The target was a PadR family transcriptional regulator from the TACK group of archaea. The site lay across a pair of strands and the neighbouring loops and helix ends, where nonpolar side chains sat among lysines and glutamates.

Target sequence: MGTAYQRLVRKLTIENLWLYVMSILKKEPLYGYEIGEKIGKNFGFKPGKVTCYMVLYKLKSEGLITTKTVPGNSGGPQRKYYVITPEGEKALEKAKTFLRKLYQEL

Starting binder, a 122-residue nanobody (VHH): EVQLLESGGGEVQPGGSLRLSCAASGSPIQIFWMSWYRQAPGKQREWVSTIDYDGKTYYAESVKGRFTISRDNAKNTLYLQMSSLRAEDTAVYYCARGVNVSIRRESNYNYWGQGTLVTVKP

Predicted starting complex, target first:
């Protein structure tokens, strides 16, 4: 496996982590700490927690995701879920269409 | 495990009222898009109403002014209040949960209940 191939994999996974975060959140709202494990389970690579939270912060600032706070059980801390927005779904579908076109033409 | 269990269906006269319930297990329903769908015999399943995670409500034209979707977050339960019922409202009514932002596409909902039958008879 050449370095060109390794660069491709890194570029399409870790360096575009937002795709995988969005894909997971399209399936269900999640706590921030769950997202990395779900990516590992579904896609076979696991991002670091700091990287995940940096990506979540950026996606929220762009309006592609939002947060929803739910009261904690029995007076416990509030529970914060990350959820996809309408704009986020559009962005994910646009990216998937782009990738499909690339795959078909390569 | 996510389960959605509908109840409240039954027989009713034209012009009557019914209230459907959908008891949900698992994650709080207020963070999802929750919908009612219905399927009349021999017909395709059709969208009836949606409440989104911001609490905004949406209705099919055929039910506007007659049906009201709501939820009780403490009970994790979705409701459909139906009034001024007509023969064409006869159908099995389904509760659906999704995270998607398209309120009219069935493929955007990941979990469906088993349905509750509503029959409007003379």
């Amino acid at each position: 496996m050449g370095t060109a191939y390794q660069r491709l994999v890194r570029k399409l996974t870790i360096e575009n982590l937002w795709l995988y975060v969005m894909s997971i959140l399209k399936k269900e709202p999640l706590y921030g700490y769950e997202i990395g494990e779900k990516i590992g389970k579904n896609f076979g690579f696991k991002p670091g927690k700091v990287t995940c939270y940096m990506v979540l912060y950026k996606l929220k600032s762009e309006g592609l995701i939002t947060t929803k706070t739910v009261p904690g059980n029995s007076g416990g801390p509030q529970r914060k879920y990350y959820v996809i927005t309408p704009e986020g779904e559009k962005a994910l579908e646009k990216a998937k269409t782009f990738l499909r076109k690339l795959y078909q033409e390569l | 495990e996510v389960q959605l269990l509908e109840s409240g269906g039954g027989e009713v006269q034209p012009g009557g009222s019914l209230r459907l319930s959908c008891a949900a297990s698992g994650s709080p329903i207020q963070i999802f898009w929750m919908s009612w769908y219905r399927q009349a015999p021999g017909k395709q399943r059709e969208w009836v109403s949606t409440i989104d995670y911001d609490g905004k409500t949406y209705y099919a034209e055929s039910v506007k002014g007659r049906f009201t979707i709501s939820r009780d977050n403490a009970k994790n339960t979705l409701y459909l209040q139906m009034s001024s019922l007509r023969a064409e409202d006869t159908a099995v009514y389904y509760c659906a949960r999704g995270v998607n932002v398209s309120i009219r596409r069935e493929s955007n909902y990941n979990y469906w209940g088993q349905g509750t039958l509503v029959t409007v008879k003379p």

All structures and binding outcomes were computed from modelled interfaces, and none was measured. Residues are numbered sequentially along each chain, not by an antibody scheme.

In the starting model, the binder's CDR1 lay over target Pro29, Val70 and Tyr81, and CDR2 met target Lys68, Val83 and Ile84. CDR3 reached the target segments from Lys26 to Pro29 and from Thr85 to Glu89. Each variant was made from the best design so far, the incumbent, and compared with it.

The Y53W variant was predicted to bind far less tightly than the incumbent, here the starting design. In CDR2, Tyr53 had rested against target Lys68 and Val83 and hydrogen-bonded to the backbone of Ile84. The tryptophan variant could not be placed reliably on the target. An indole is bulkier than a phenol and holds its donor elsewhere, so it probably could not reproduce that bond.

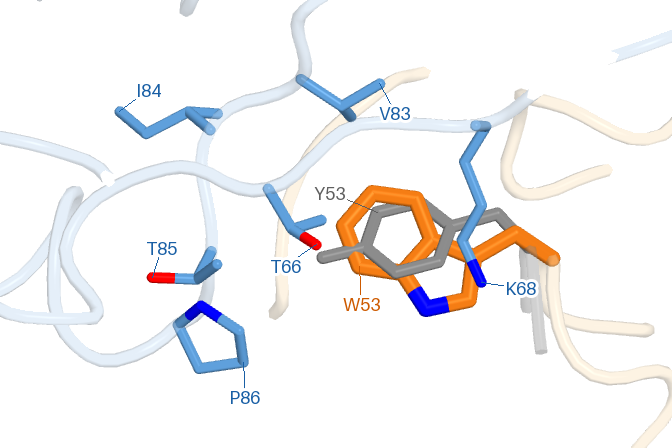
Y53W is shown near target Lys68, Val83 and Ile84, with the old side chain in gray, the new one in orange and target residues in blue. These views use one predicted model apiece and draw its polar contacts as dashes; the text goes by what most predictions agree on, which may be fewer bonds.

Q30F likely disfavored complex formation to a large degree. Gln30 of CDR1 had leaned on target Val70, and with phenylalanine no dependable binding mode emerged. A nonpolar ring might have seemed a fair partner for valine, so the original contact did not explain the loss.

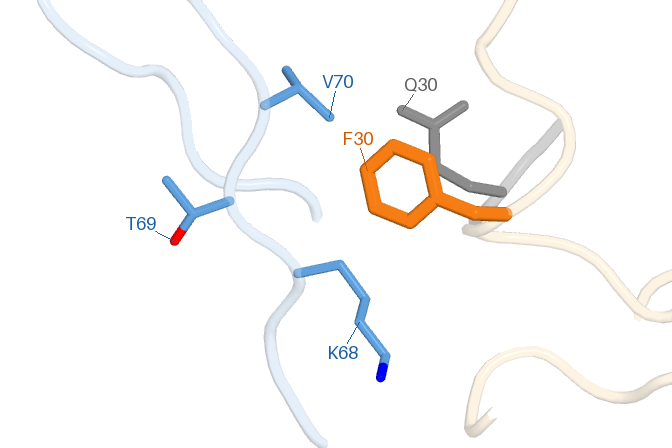
Q30F is shown beside target Lys68, Thr69 and Val70.

With V101H, the binder was predicted to hold the target about as firmly as before, and the mutation was not kept. Val101 of CDR3 had touched target Thr85, Pro86 and Glu89, with its backbone hydrogen-bonded to Glu89. Histidine retained only the Pro86 contact and the backbone bond, which suggested that the rest of the valine's packing was dispensable.

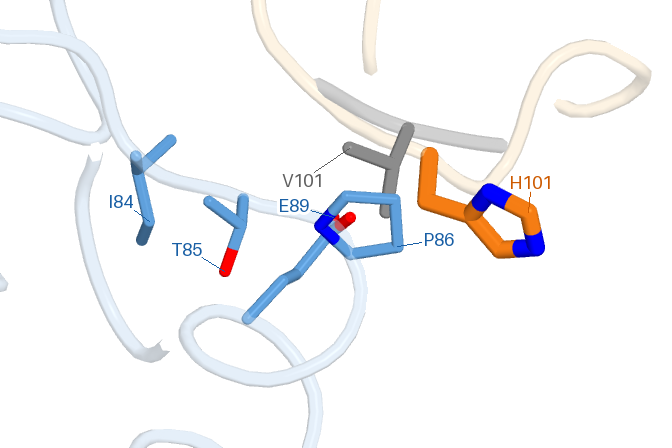
V101H is shown with target Thr85, Pro86 and Glu89.

Computationally, the binder carrying F32P bound very unfavorably compared with the incumbent. The ring of Phe32 in CDR1 had lain against target Pro29, whereas the variant had no well-defined bound arrangement. Proline both removes the aromatic surface and restricts the backbone, and either effect could have been responsible.

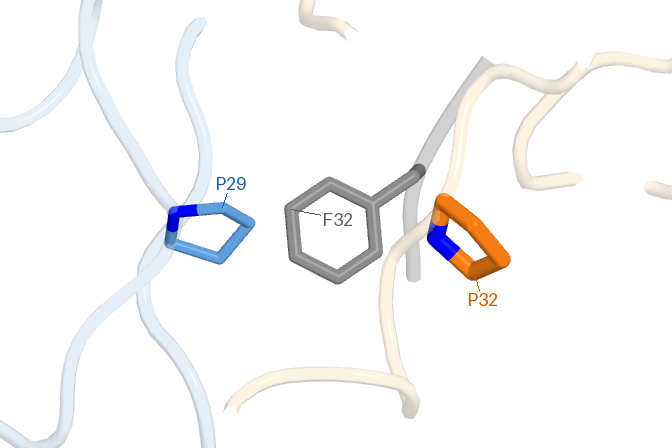
F32P, laid onto the earlier design's pose, is shown next to target Pro29.

D54K seemed to hurt predicted binding severely. Asp54 of CDR2 had formed a salt bridge with target Lys68, and after the charge reversal the complex could not be modelled with confidence. The likely cause was the exchange of an attractive ion pair for neighbouring positive charges.

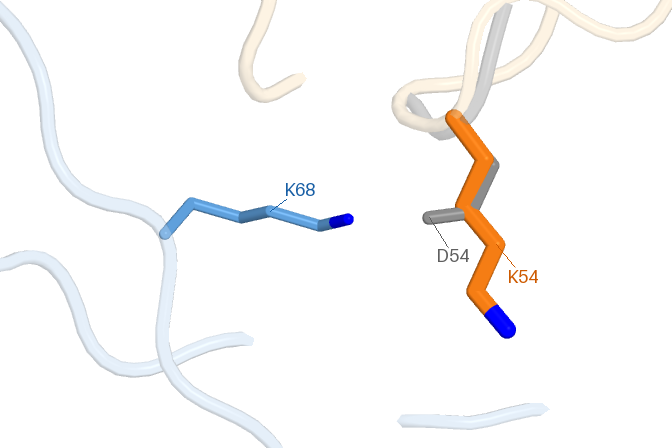
D54K, superimposed on the earlier design's pose, is shown with target Lys68.

The Y53M variant was expected to bind much less tightly than the incumbent. No reliable interface replaced the contacts of Tyr53 with target Lys68, Val83 and Ile84. Methionine offers a flexible nonpolar chain, but it has neither a ring nor a donor for the target backbone, and hydrophobicity alone appeared insufficient.

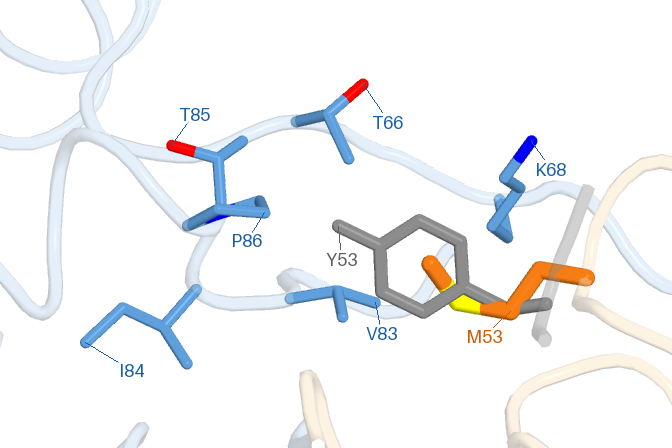
Y53M is shown among target Thr66, Lys68, Val83 and Ile84.

D54I was predicted to disfavor complex formation strongly. Isoleucine could not maintain the salt bridge from Asp54 to target Lys68, and the binder's placement became uncertain. Because a neutral residue also fared badly here, loss of the carboxylate was a simpler explanation for both this variant and D54K than repulsion alone.

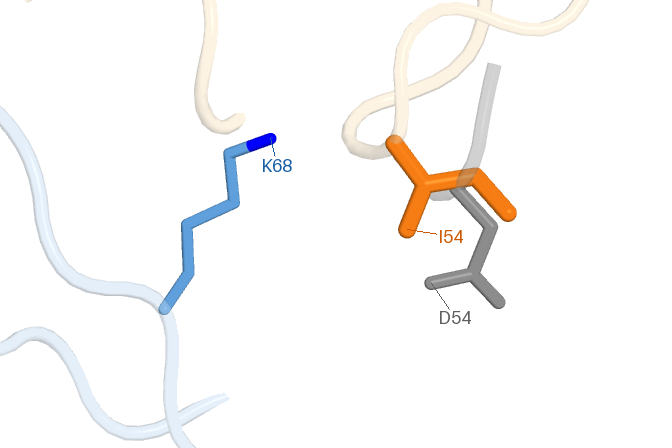
D54I is shown beside target Lys68.

With V99S, the modelled binder held the target far less firmly. Val99 of CDR3 had nestled against target Lys26, Lys27, Glu28 and Pro29, and the serine variant gave no convincing complex. Although this stretch is rich in charge, its proline ring and the aliphatic parts of its side chains probably suited a branched nonpolar partner better than a small hydroxyl.

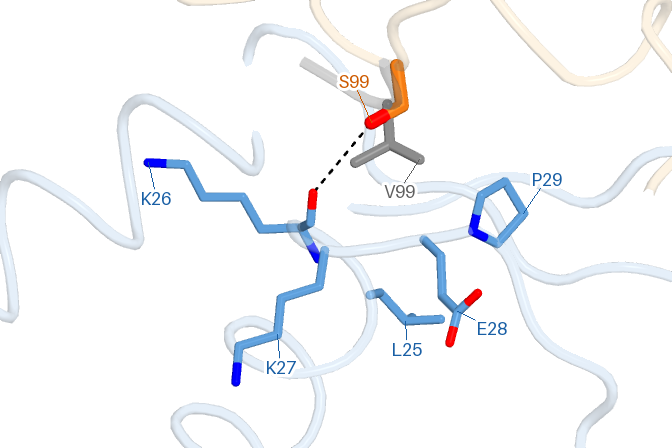
V99S is shown against the target stretch from Leu25 to Pro29.

In the computed comparison, the binder carrying Y53S bound much less favorably than the incumbent. Its position on the target was unresolved. Serine retained a hydroxyl, but was presumably too short either to reach the backbone of target Ile84 or to cover Lys68 and Val83 as tyrosine had.

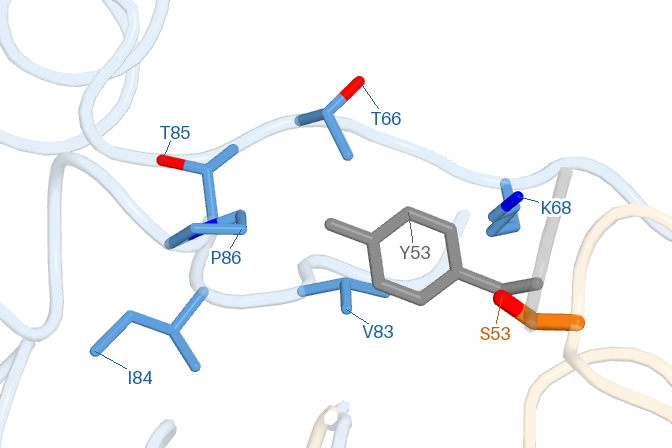
Y53S is shown with target Lys68, Val83 and Ile84.

Y53D appeared to do great harm to predicted binding, and it yielded no trustworthy interface. A carboxylate near target Lys68 might have looked attractive. However, aspartate lacks the ring that had covered target Val83 and, when charged, cannot donate a side-chain hydrogen bond to the Ile84 backbone. Those losses probably outweighed any electrostatic benefit.

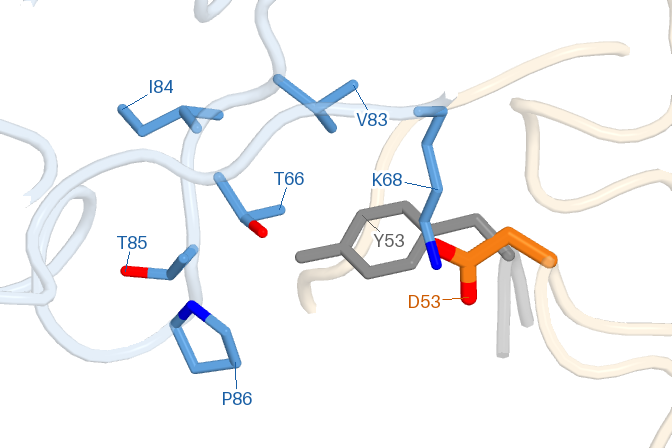
Y53D is shown near target Thr66, Lys68, Val83 and Ile84.

The Y53F variant was predicted to bind far less tightly than the incumbent, with no settled binding mode. This mutation removed only the hydroxyl, preserving the ring that had met target Lys68 and Val83. The result pointed to the hydrogen bond with the target Ile84 backbone as a key feature, consistent with the tryptophan, methionine, serine and aspartate variants.

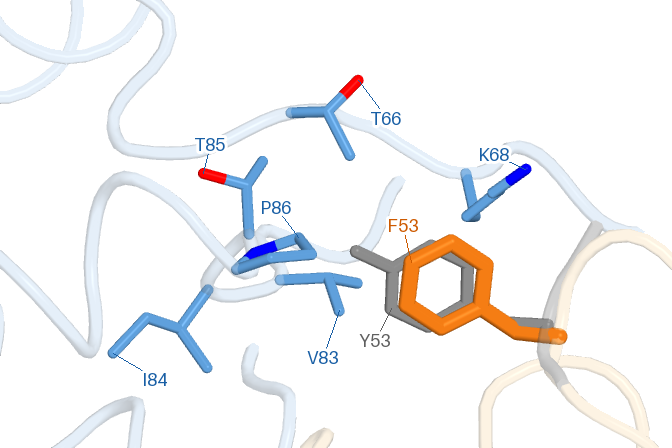
Y53F is shown alongside target Lys68, Val83 and Ile84.

S102F likely disfavored complex formation, although the predicted loss was less extreme than for Y53F. Ser102 of CDR3 had only grazed target Glu89, and the variant could not be positioned with confidence. So faint a contact did not account for the result, though a bulky ring may have altered the loop's shape.

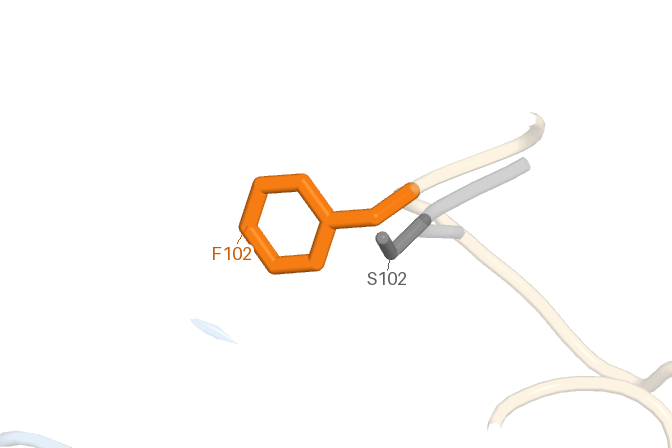
S102F is shown with no target residue close enough to be drawn.

With N108D, the binder was expected to hold the target about as firmly as the incumbent, which stayed in place. Asn108 of CDR3 had made marginal contact with target Glu89, and aspartate made no persistent contact with the target. Elsewhere, binder Asn100 gained a hydrogen bond to the backbone of target Thr85, without evident net benefit.

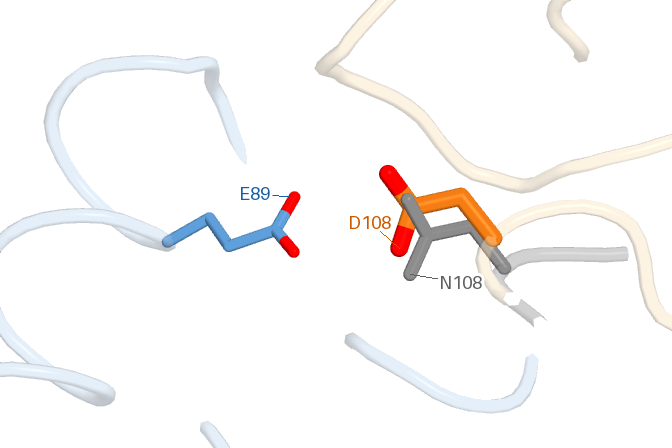
N108D is shown with target Glu89.

Computationally, the binder carrying N110V bound far less favorably than the incumbent. Asn110 of CDR3 had merely brushed target Lys27, yet the valine variant lacked a credible bound structure. The contacts left this unexplained; one possibility was that asparagine supported the conformation of CDR3.

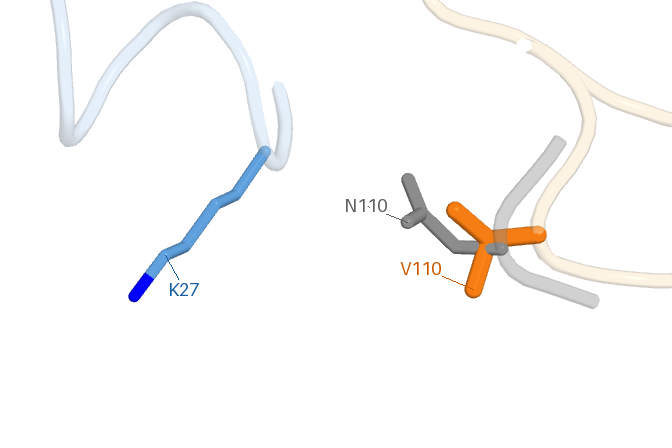
N110V is shown near target Lys27.

P28L seemed to weaken modelled binding greatly. Binder Pro28, in CDR1, had sat against target Val70 and Tyr81, and leucine left the interface poorly defined. Since both residues are nonpolar, proline's compact shape or its restraint of the backbone probably mattered more than hydrophobicity.

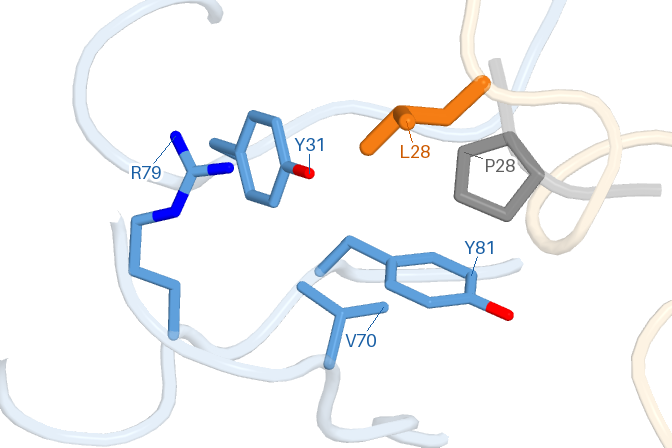
P28L is shown among target Tyr31, Val70, Arg79 and Tyr81.

The F32Y variant was predicted to bind more tightly than the incumbent and replaced it. Tyr32 preserved the contact that phenylalanine had made with target Pro29, while binder Val99 lost its contact with target Lys27. No new bond appeared at this stage to explain the gain. The added hydroxyl may have suited the polar surroundings of target Glu28, while the ring supplied the surface that F32P had removed.

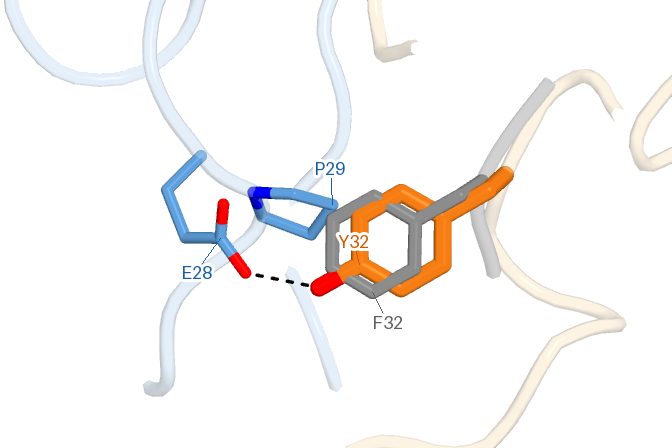
F32Y is shown beside target Glu28 and Pro29.

P28W, added to the F32Y incumbent, was predicted to disfavor complex formation heavily and was discarded. Binder Pro28 had contacted target Val70 in that incumbent, and no reliable complex was obtained with tryptophan. As with leucine, a larger side chain may have crowded the site, or the loop may have needed proline's rigidity.

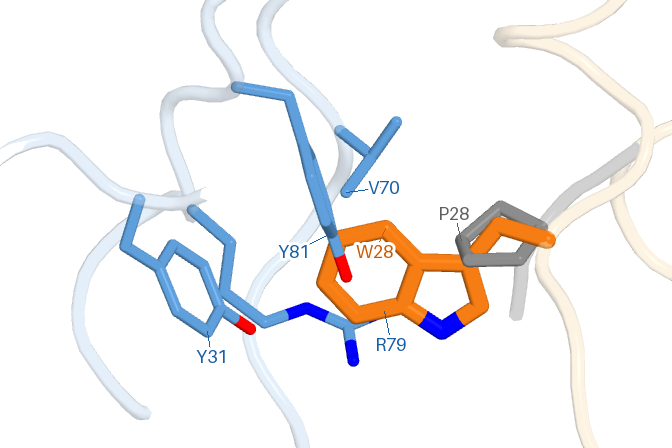
P28W, laid onto the earlier design's pose, is shown with target Tyr31, Val70, Arg79 and Tyr81.

With V101S, the modelled binder held the target more firmly, and the mutation was carried forward with F32Y. Serine kept the contact with target Pro86 and the backbone hydrogen bond to Glu89, and it replaced valine's packing against Glu89 with a side-chain hydrogen bond. Binder Trp33 also came to rest on Pro86, and binder Val99 regained target Lys27. Given that histidine had made little difference here, the benefit plausibly came from a small donor well placed for the carboxylate.

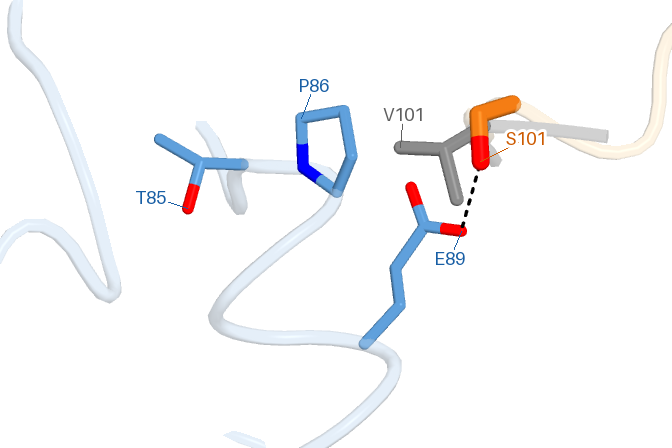
V101S is shown next to target Thr85, Pro86 and Glu89.

Computationally, the binder carrying N100S bound favorably compared with the incumbent, and this mutation was also kept. Asn100 of CDR3 had simply lain against target Glu89, whereas Ser100 hydrogen-bonded to it. The shorter side chain probably presented its donor in a better geometry, next to that of binder Ser101.

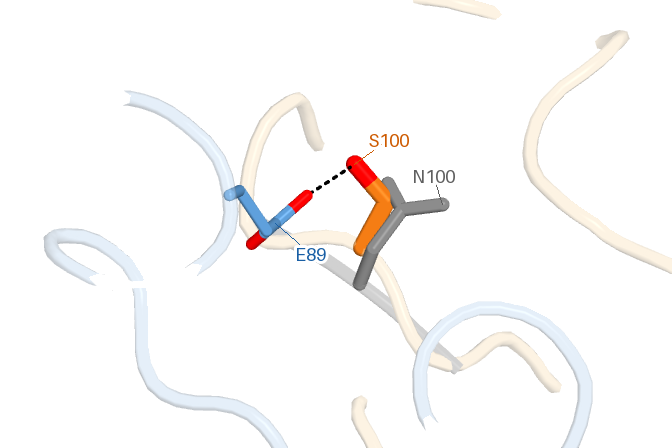
N100S is shown beside target Glu89.

The best design overall combined F32Y, N100S and V101S, and its predicted binding was far better than that of the starting design.

Final sequence: EVQLLESGGGEVQPGGSLRLSCAASGSPIQIYWMSWYRQAPGKQREWVSTIDYDGKTYYAESVKGRFTISRDNAKNTLYLQMSSLRAEDTAVYYCARGVSSSIRRESNYNYWGQGTLVTVKP

Its interface was modelled with confidence. Binder Tyr32 now lay against target Glu28 as well as Pro29 and hydrogen-bonded to Glu28, which also formed a salt bridge with binder Arg97. Binder Tyr53 retained its original partners and also touched target Thr66.

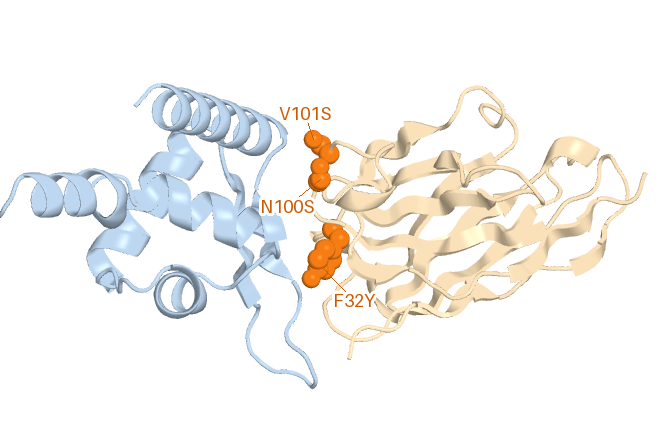
The whole final complex is shown with the target in pale blue, the binder in pale orange and the side chains that differ from the start as orange spheres.

Taken together, the predictions favored a binder that combined close nonpolar packing with precisely placed polar groups. In CDR2, they favored tyrosine at position 53, with its ring on target Lys68 and Val83 and its hydroxyl at the Ile84 backbone, and aspartate at 54 to pair with Lys68. In CDR1, they favored proline at 28 and glutamine at 30 against target Val70, and tyrosine at 32 over target Glu28 and Pro29. In CDR3, they favored nonpolar valine at 99 against target Lys27 and Pro29, and small hydroxyl donors at 100 and 101 for target Glu89. Binder Ile31, Trp33 and Arg97 also contributed contacts but were not varied.

The predictions disfavored every replacement tried for binder Tyr53, even phenylalanine, as well as loss of the acid at 54, larger hydrophobic residues at 28, 30 or 102, proline at 32 and serine at 99. They also argued against assuming that a peripheral residue is free to change, since binder position 108 tolerated aspartate but valine at 110 carried a large predicted cost.